Side-chain replacements in a nanobody directed at a DUF3987 domain-containing protein

The target is a DUF3987 domain-containing protein from Aeromonas salmonicida, and the binder is a nanobody of 116 residues. All structures and binding outcomes described here come from computation rather than measurement. Residues are numbered sequentially along each chain, not by an antibody numbering scheme.

Target sequence: MRTCLTLSPEAAAKWHTEYNRIELMCGQTGSLREYRDYASKQLEHVARIAGVLEAFVTGNVVISEHTMHAAIQLASYYLDSFIHLMADDTLPEEMEDELELEKWLHKNHCRFNFKSIPKNYIRQHGPNRLRNSQRLTRTLERLQMKGKVQVYKTGKTWHVHISHNNGIVPGI

Starting design: QVQLVESGGGLVQPRGSLRLSCAASGFVFLINEVSWYRQAPGKEREMVSTIHIFLGKINYSDSVKGRFTISRDNAKNTVYLHMNSLKPEDTAVYYCNAETMSDNPWGQGTQVTVSS

Here is the predicted structure of the unmutated complex.
């Protein structure tokens, strides 16, 4: 391997910014600490993607800022997809919790005129196995990540809404 | 596991403008509300602006109404704080915060300095 691809100054600045962002997320309080092994390789993935994109599309050996941006976008998409997939690692009991909650919600949504159901109402009157605040929260989070429900807060009350067909929640 | 990263801070002259960005990643579907806070030296962290992700409701503190605008770009999972007519009193570290059912993660902050 005699010839190396190089980064333009602008591409290097973007790479360093992304490196610092990922390193902060892998810290003790960072949300990627549980996925540190995968996240620590993120910048290697970015560099490989950027190299392939520049060489394939333009034939250049100097990676441009535009190509680095595209590589960061792609690598971030795959990292997010991987984390989302790993969060779907549901144990049999957790799968039963999700099934019970979803069935209960569909059975009871008419009581609330097909609108949202207060989370506290579910904790008090929902499936017996979910009458625990933390267990209910975790089950709702799993259903929300799967697009089955939408949870939101108004005032001081959390509400649970059964998602429509596409289940897409507006991004941040 | 939602991660927030602020950017866009810097040094700006009075009456200048600046745009801060709060990029969210991870399980962004869990976010109910994104808020901007700021903390000046020796002072407590104070709310600047909020945006409710699902309902779209926006709030501003009285000290920034009419000068700051919060907005979002759903395609980029990013919330912006457009700061206009900046004053020396706006000098602070600006933080974004997300509200979920289980936690309220913070970003690391970005410094904004308004000086003549």
């Amino acid at each position: 391997m005699r010839t190396c691809l190089t980064l333009s100054p602008e591409a290097a600045a973007k790479w360093h910014t992304e490196y610092n962002r990922i390193e902060l997320m892998c810290g003790q309080t960072g949300s990627l600490r549980e996925y540190r092994d995968y996240a620590s390789k993120q910048l290697e993935h970015v560099a490989r993607i950027a190299g392939v994109l520049e060489a394939f599309v333009t034939g250049n050996v100097v990676i441009s800022e535009h190509t680095m941006h595209a590589a960061i976008q792609l690598a971030s998409y795959y990292l997010d997809s991987f984390i989302h997939l790993m969060a779907d690692d549901t144990l049999p009991e957790e799968m039963e919790d999700e099934l019970e909650l979803e069935k209960w919600l569909h059975k009871n949504h008419c009581r609330f005129n097909f609108k949202s159901i207060p989370k506290n109402y579910i904790r008090q009157h929902g499936p017996n196995r979910l009458r625990n605040s933390q267990r209910l929260t975790r089950t709702l989070e799993r259903l929300q990540m799967k697009g089955k429900v939408q949870v939101y807060k108004t005032g001081k009350t959390w509400h649970v809404h059964i998602s429509h067909n596409n289940g897409i929640v507006p991004g941040i | 596991q939602v991660q927030l990263v602020e950017s866009g801070g810097g040094l700006v002259q009075p009456r200048g403008s600046l745009r801060l960005s709060c990029a969210a990643s991870g399980f962004v579907f869990l976010i109910n509300e994104v808020s901007w806070y700021r903390q000046a030296p020796g002072k407590e962290r104070e709310m600047v602006s909020t945006i409710h992700i699902f309902l779209g409701k926006i709030n501003y503190s009285d000290s920034v109404k009419g000068r700051f605008t919060i907005s979002r770009d759903n395609a980029k999972n990013t919330v912006y704080l457009h700061m206009n007519s900046l004053k020396p009193e706006d000098t602070a570290v600006y933080y974004c915060n997300a509200e979920t059912m289980s936690d309220n993660p913070w970003g690391q902050g970005t410094q904004v300095t308004v000086s003549s």

The starting design spans a helical patch of the target and the strands beside it. In CDR1, Phe27, Phe29 and Leu30 meet the helix carrying target Glu141, Gln144 and Met145, while Asn32 reaches the strands. In CDR2, His52, Phe54 and Leu55 gather around target Tyr152. In CDR3, Glu99 forms a salt bridge with target Lys153, Met101 lies between helices and strands, and Ser102 hydrogen-bonds to target Glu141. The target's terminal Ile172 rests among binder residues that include Ala24, Ile31, Ile53 and Val79. Each step makes replacements in the parent, the best design so far, and is judged against it.

(1) Gly26→Asp and Phe27→Ser, in CDR1, leave computed binding about level. Gly26 has no steady contact, and Asp26 only grazes target Met145. Ser27 keeps little of the packing that Phe27 makes on that methionine. The pose shifts and binder Phe54 picks up target His161, which may offset the loss. The starting design remains the parent.

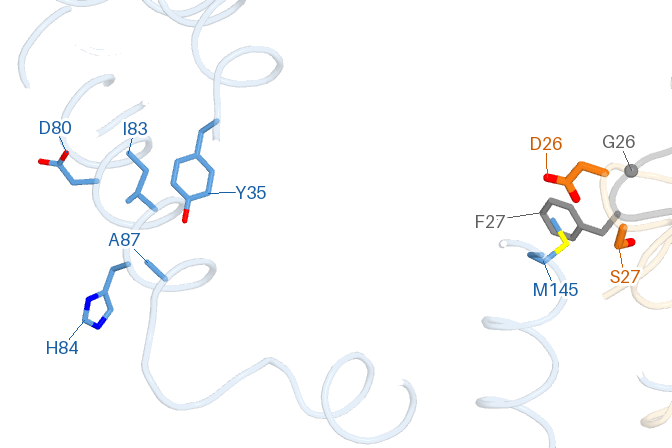
Gly26→Asp and Phe27→Ser with target residues including Met145; old side chains are gray, new ones orange and the target's residues blue. The close-ups each come from a single predicted structure, whose polar contacts are dashed; the description keeps to bonds found in a majority of the models.

(2) Asn32→Arg in CDR1 and Met101→Phe in CDR3 are expected to reduce affinity greatly. In the parent, Asn32 packs against target Tyr152, Lys153 and Trp158 and hydrogen-bonds to the Lys153 backbone. Met101 fits among target Lys119, Thr137, Leu140, Glu141, Val151 and Trp158. The variant has no reliable pose. A long cation or a rigid ring could each crowd these sites, but their effects cannot be separated, and neither is kept.

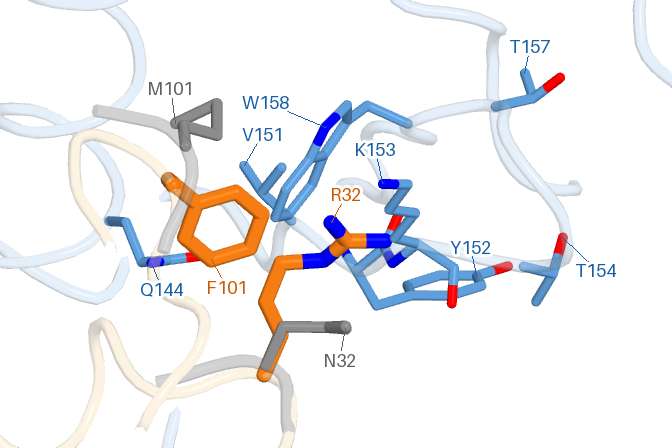
Asn32→Arg and Met101→Phe laid onto the parent's pose, with target Val151, Tyr152, Lys153 and Trp158.

(3) With Phe54→Leu in CDR2 and Met101→Gln in CDR3, computed binding goes up. The pose shifts, and Leu54 retains the contact with target Tyr152 while giving up Gln150. Gln101 packs less widely than methionine, keeping target Thr137, Val151 and Trp158, but it adds a hydrogen bond to Lys119. A flexible side chain with a polar tip plausibly suits this partly polar site, although the credit belongs to the pair. Both enter the new parent.

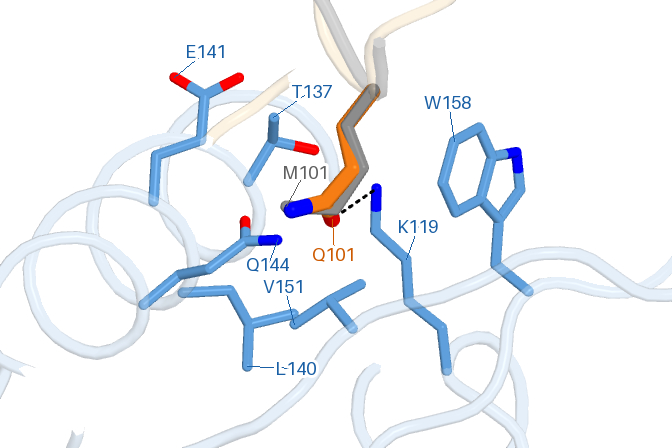
Met101→Gln with target Lys119, Thr137, Leu140, Val151 and Trp158.

(4) Phe29→Trp in CDR1 and Leu54→Val in CDR2 are predicted to be harmless, though no improvement. Phe29 makes a backbone hydrogen bond to target Gln144, whereas Trp29 lies against Gln144, Met145 and Val169. Val54 still meets target Tyr152. Elsewhere, binder Gln101 gains a hydrogen bond to Gln144 and binder Phe27 leaves Met145. These exchanges appear to balance, and the parent stands.

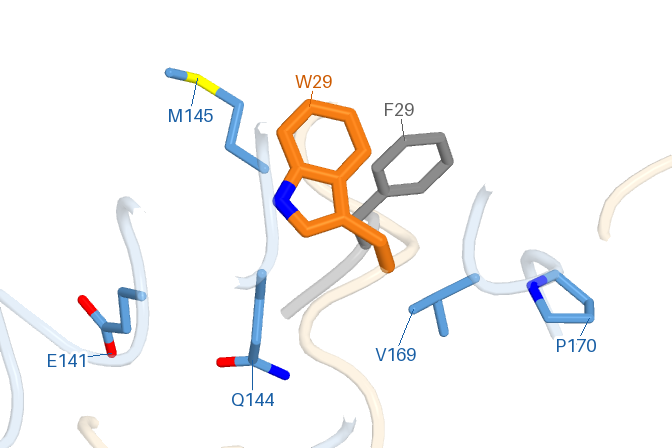
Phe29→Trp with target Gln144, Met145 and Val169.

(5) Thr100→Asp and Ser102→Lys, in CDR3, are predicted to destabilize the complex severely. Thr100 only brushes target Trp158, and Ser102 hydrogen-bonds to target Glu141. Lysine might seem a natural partner for that glutamate, yet no dependable pose emerges. Its length, or the new negative charge next to binder Glu99, may disturb the loop. Both are discarded.

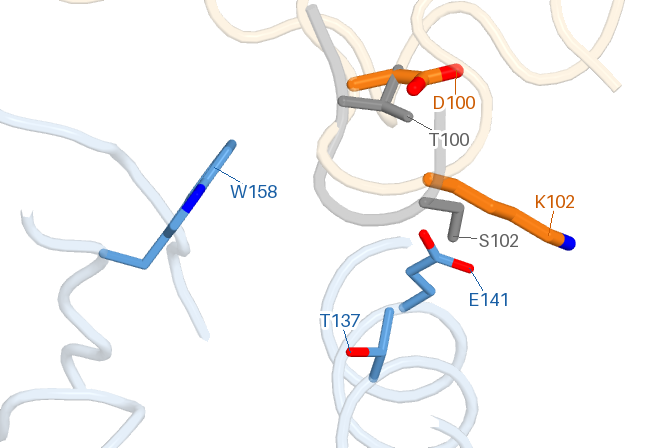
Thr100→Asp and Ser102→Lys laid onto the parent's pose, with target Thr137, Glu141 and Trp158.

(6) The variant carrying Leu30→Phe in CDR1 and Leu55→Met in CDR2 is expected to be a weaker binder. Phe30 adds target Met145 to the leucine's contacts with Glu141 and Gln144. Met55 settles against target Tyr152, where Leu55 only skims Tyr152, Thr154 and Pro170. The added packing does not explain the decline, and both leucines stay.

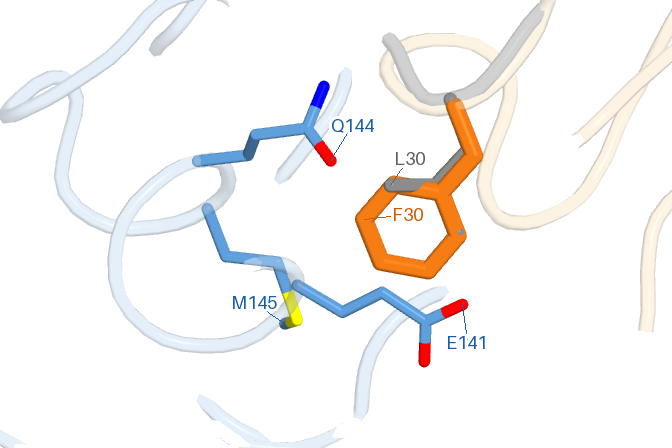
Leu30→Phe, with the parent laid onto the new pose, beside target Glu141, Gln144 and Met145.

(7) Val28→Thr in CDR1 and His52→Gln in CDR2 are expected to enhance affinity. Neither residue at 28 has a steady contact, and Gln52 preserves the histidine's hydrogen bond to the backbone of target Lys153. The differences appear elsewhere. Binder Phe29 trades its backbone hydrogen bond for packing on target Gln144 and Met145, Phe27 leaves Met145, and Gln101 gains a hydrogen bond to Gln144. The benefit may be indirect, though similar changes bring no gain in step 4. Both replacements are carried forward.

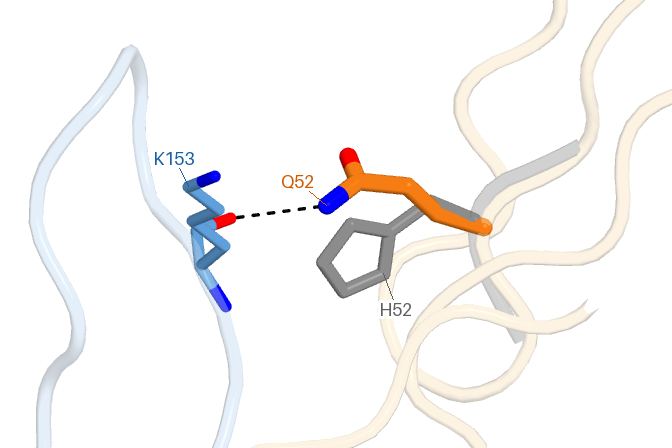
His52→Gln, with the parent laid onto the new pose, beside target Lys153.

(8) Computed binding goes down sharply with Glu99→Phe and Thr100→Ser in CDR3. Glu99 pairs with target Lys153 and lies against Trp158, which Thr100 touches only lightly. Phenylalanine cannot form the salt bridge, a likely reason why the variant finds no convincing pose, although the serine may contribute. The parent is unchanged.

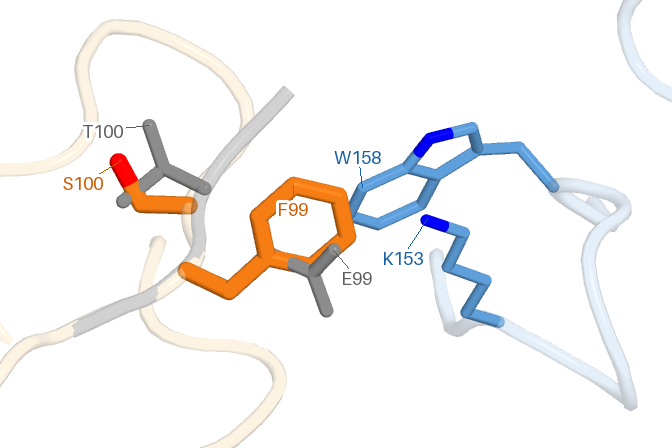
Glu99→Phe and Thr100→Ser laid onto the parent's pose, with target Lys153 and Trp158.

(9) Ser102→Asp, alone in CDR3, is predicted to be harmful. The serine's hydrogen bond to target Glu141 gives way to two carboxylates in close proximity. Repulsion between like charges is the probable cause, and Ser102 is retained.

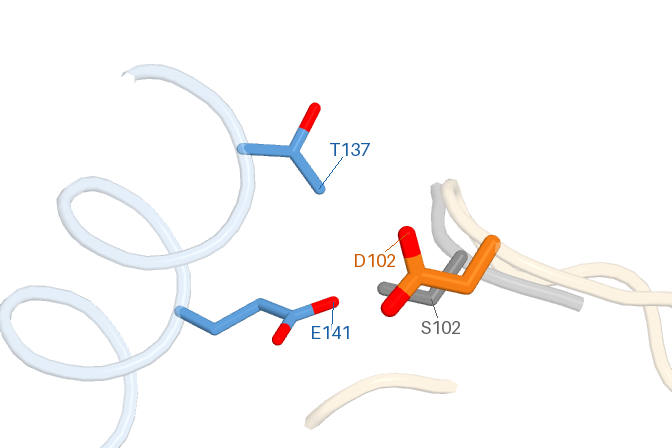
Ser102→Asp with target Thr137 and Glu141.

(10) Leu54→Phe in CDR2 and Thr100→Gln in CDR3 are expected to reduce affinity. The restored phenylalanine meets the same target residues that leucine does in this parent, Gln150, Tyr152 and Pro170, and Gln100 is as marginal against Trp158 as threonine. Binder Phe27 returns to target Met145, Phe29 recovers its backbone hydrogen bond and Leu55 gains target Thr154, but Gln101 loses its hydrogen bond to Gln144. That loss may matter. The outcome agrees with step 3 in hinting at leucine for position 54, without isolating it, and neither replacement is adopted.

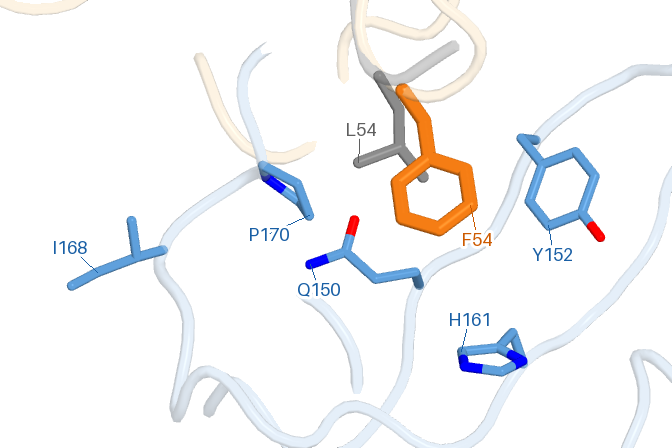
Leu54→Phe with target Gln150, Tyr152 and Pro170.

(11) Phe29→Ala in CDR1 with Gln101→Asn in CDR3 gives what is expected to be a far weaker binder. No reliable pose is found. Alanine removes the ring that covers target Gln144 and Met145. Asparagine, one methylene shorter than glutamine, may be unable to reach both target Lys119 and Gln144 while packing on Thr137, Leu140, Val151 and Trp158. This step alone cannot apportion the loss, and the parent stands.

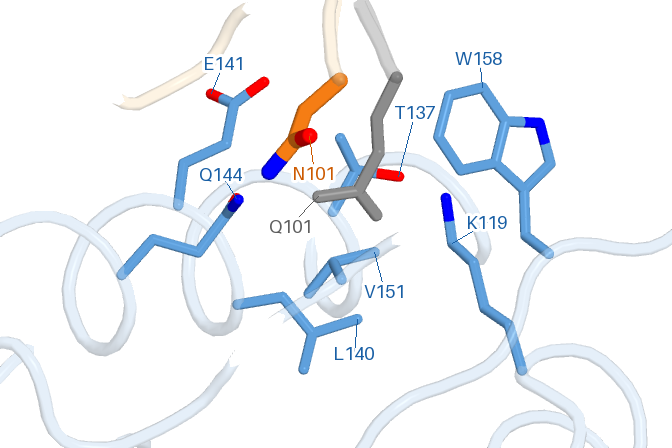
Gln101→Asn laid onto the parent's pose, with target Lys119, Leu140, Gln144, Val151 and Trp158.

(12) Glu99→Tyr and Thr100→Met, in CDR3, are predicted to be very harmful. As in step 8, an aromatic ring replaces the carboxylate that pairs with target Lys153, and no credible pose remains. Thr100 has little contact with target Trp158 to lose, so the missing salt bridge is the likelier cause, though a role for threonine in shaping the loop is not excluded. Both are dropped.

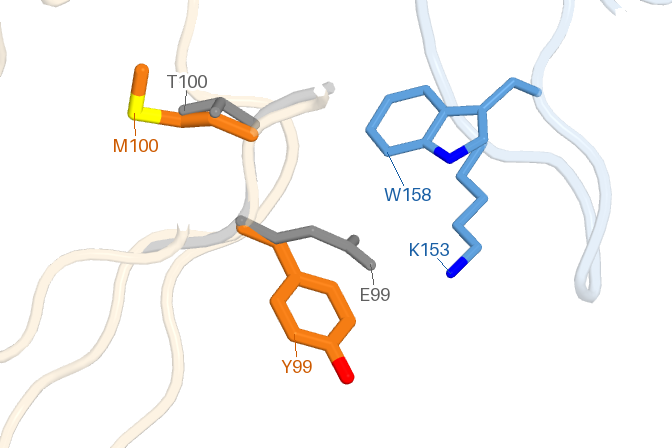
Glu99→Tyr and Thr100→Met laid onto the parent's pose, with target Lys153 and Trp158.

(13) Phe29→Ser, alone in CDR1, is predicted to stabilize the complex. Serine only grazes target Gln144 and Met145, against which the ring packs, but binder Phe27 and Leu30 now both reach Met145. Removing the ring may let these neighbours settle onto the helix. Since position 29 can be small, suspicion in step 11 falls mainly on Gln101→Asn. Ser29 joins the parent.

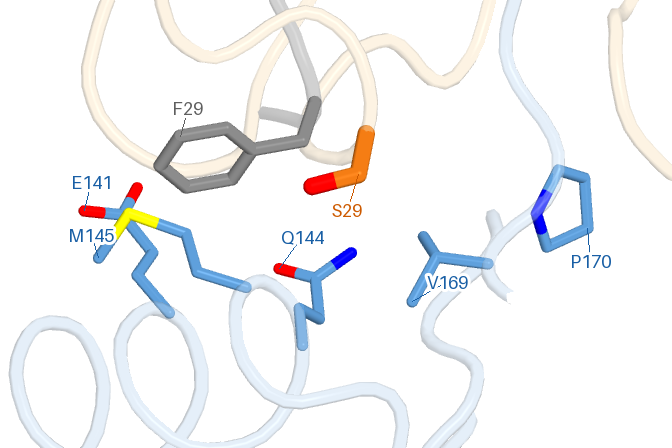
Phe29→Ser with target Glu141, Gln144 and Met145.

(14) Asn32→Trp in CDR1 is expected to reduce affinity drastically. The asparagine's hydrogen bond to the target Lys153 backbone and its fit against Tyr152, Lys153 and Trp158 give way to a model with no dependable pose. This single replacement suggests, in line with step 2, that the site needs a compact polar side chain. Asn32 stays.

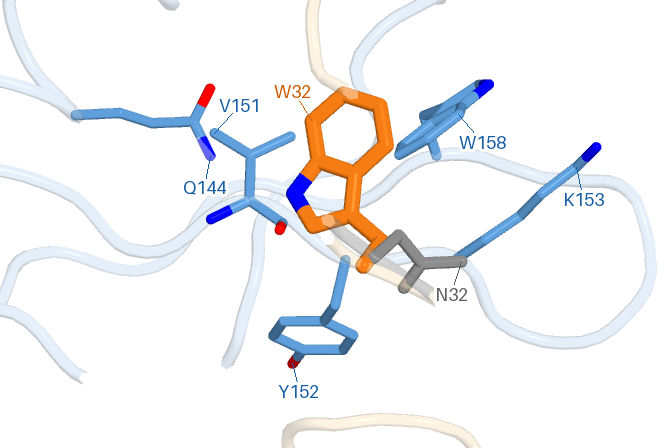
Asn32→Trp laid onto the parent's pose, with target Tyr152, Lys153 and Trp158.

(15) After Ser29→Pro in CDR1, computed binding is essentially unchanged. Proline packs on target Met145, whereas serine only brushes Met145 and Gln144. The closer contact brings no evident advantage, and the parent keeps its serine.

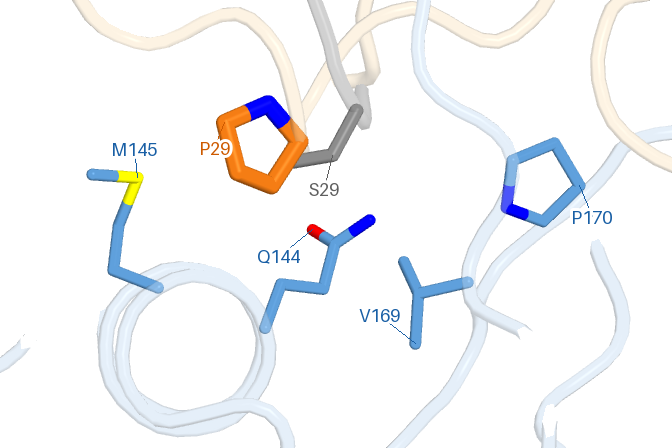
Ser29→Pro with target Gln144 and Met145.

The best design is that of step 13, which carries Val28→Thr, Phe29→Ser, His52→Gln, Phe54→Leu and Met101→Gln. It is expected to be a far stronger binder than the starting design, and its interface is predicted with confidence.

Final design: QVQLVESGGGLVQPRGSLRLSCAASGFTSLINEVSWYRQAPGKEREMVSTIQILLGKINYSDSVKGRFTISRDNAKNTVYLHMNSLKPEDTAVYYCNAETQSDNPWGQGTQVTVSS

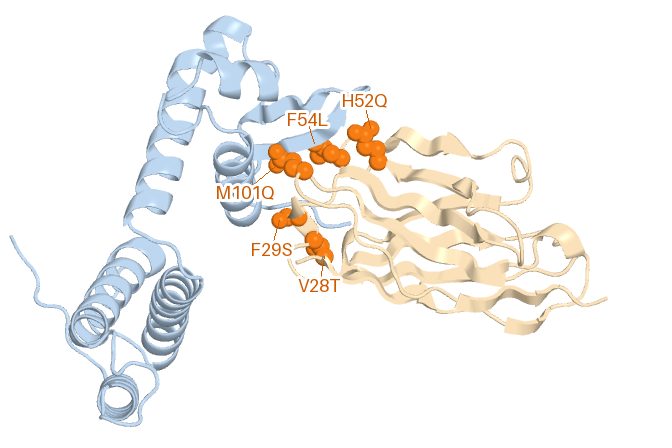
The whole final complex, with the target pale blue, the binder pale orange and the side chains that differ from the start as orange spheres.

Against this target, the predictions favor well-placed polar groups at the centre of the interface. A compact Asn32 and Gln52 hydrogen-bond to the backbone of target Lys153, while an acidic Glu99 pairs with its side chain and rests on Trp158. Position 101 appears to need the length and flexibility of glutamine, which links target Lys119 and Gln144, and position 102 suits a small neutral hydroxyl facing target Glu141. Around this centre, the favored design offers hydrophobic side chains: Phe27 and Leu30 for target Met145, Leu54 and Leu55 for Tyr152, and Ala24, Ile31, Ile53 and Val79 for Ile172, a group that no step tests. At position 29, serine or proline is preferred to phenylalanine. The predictions argue directly against great bulk at 32 and a negative charge at 102. From paired replacements only, they also discourage aromatic rings at 99 or 101, a shorter amide at 101, lysine at 102 and changes to Thr100.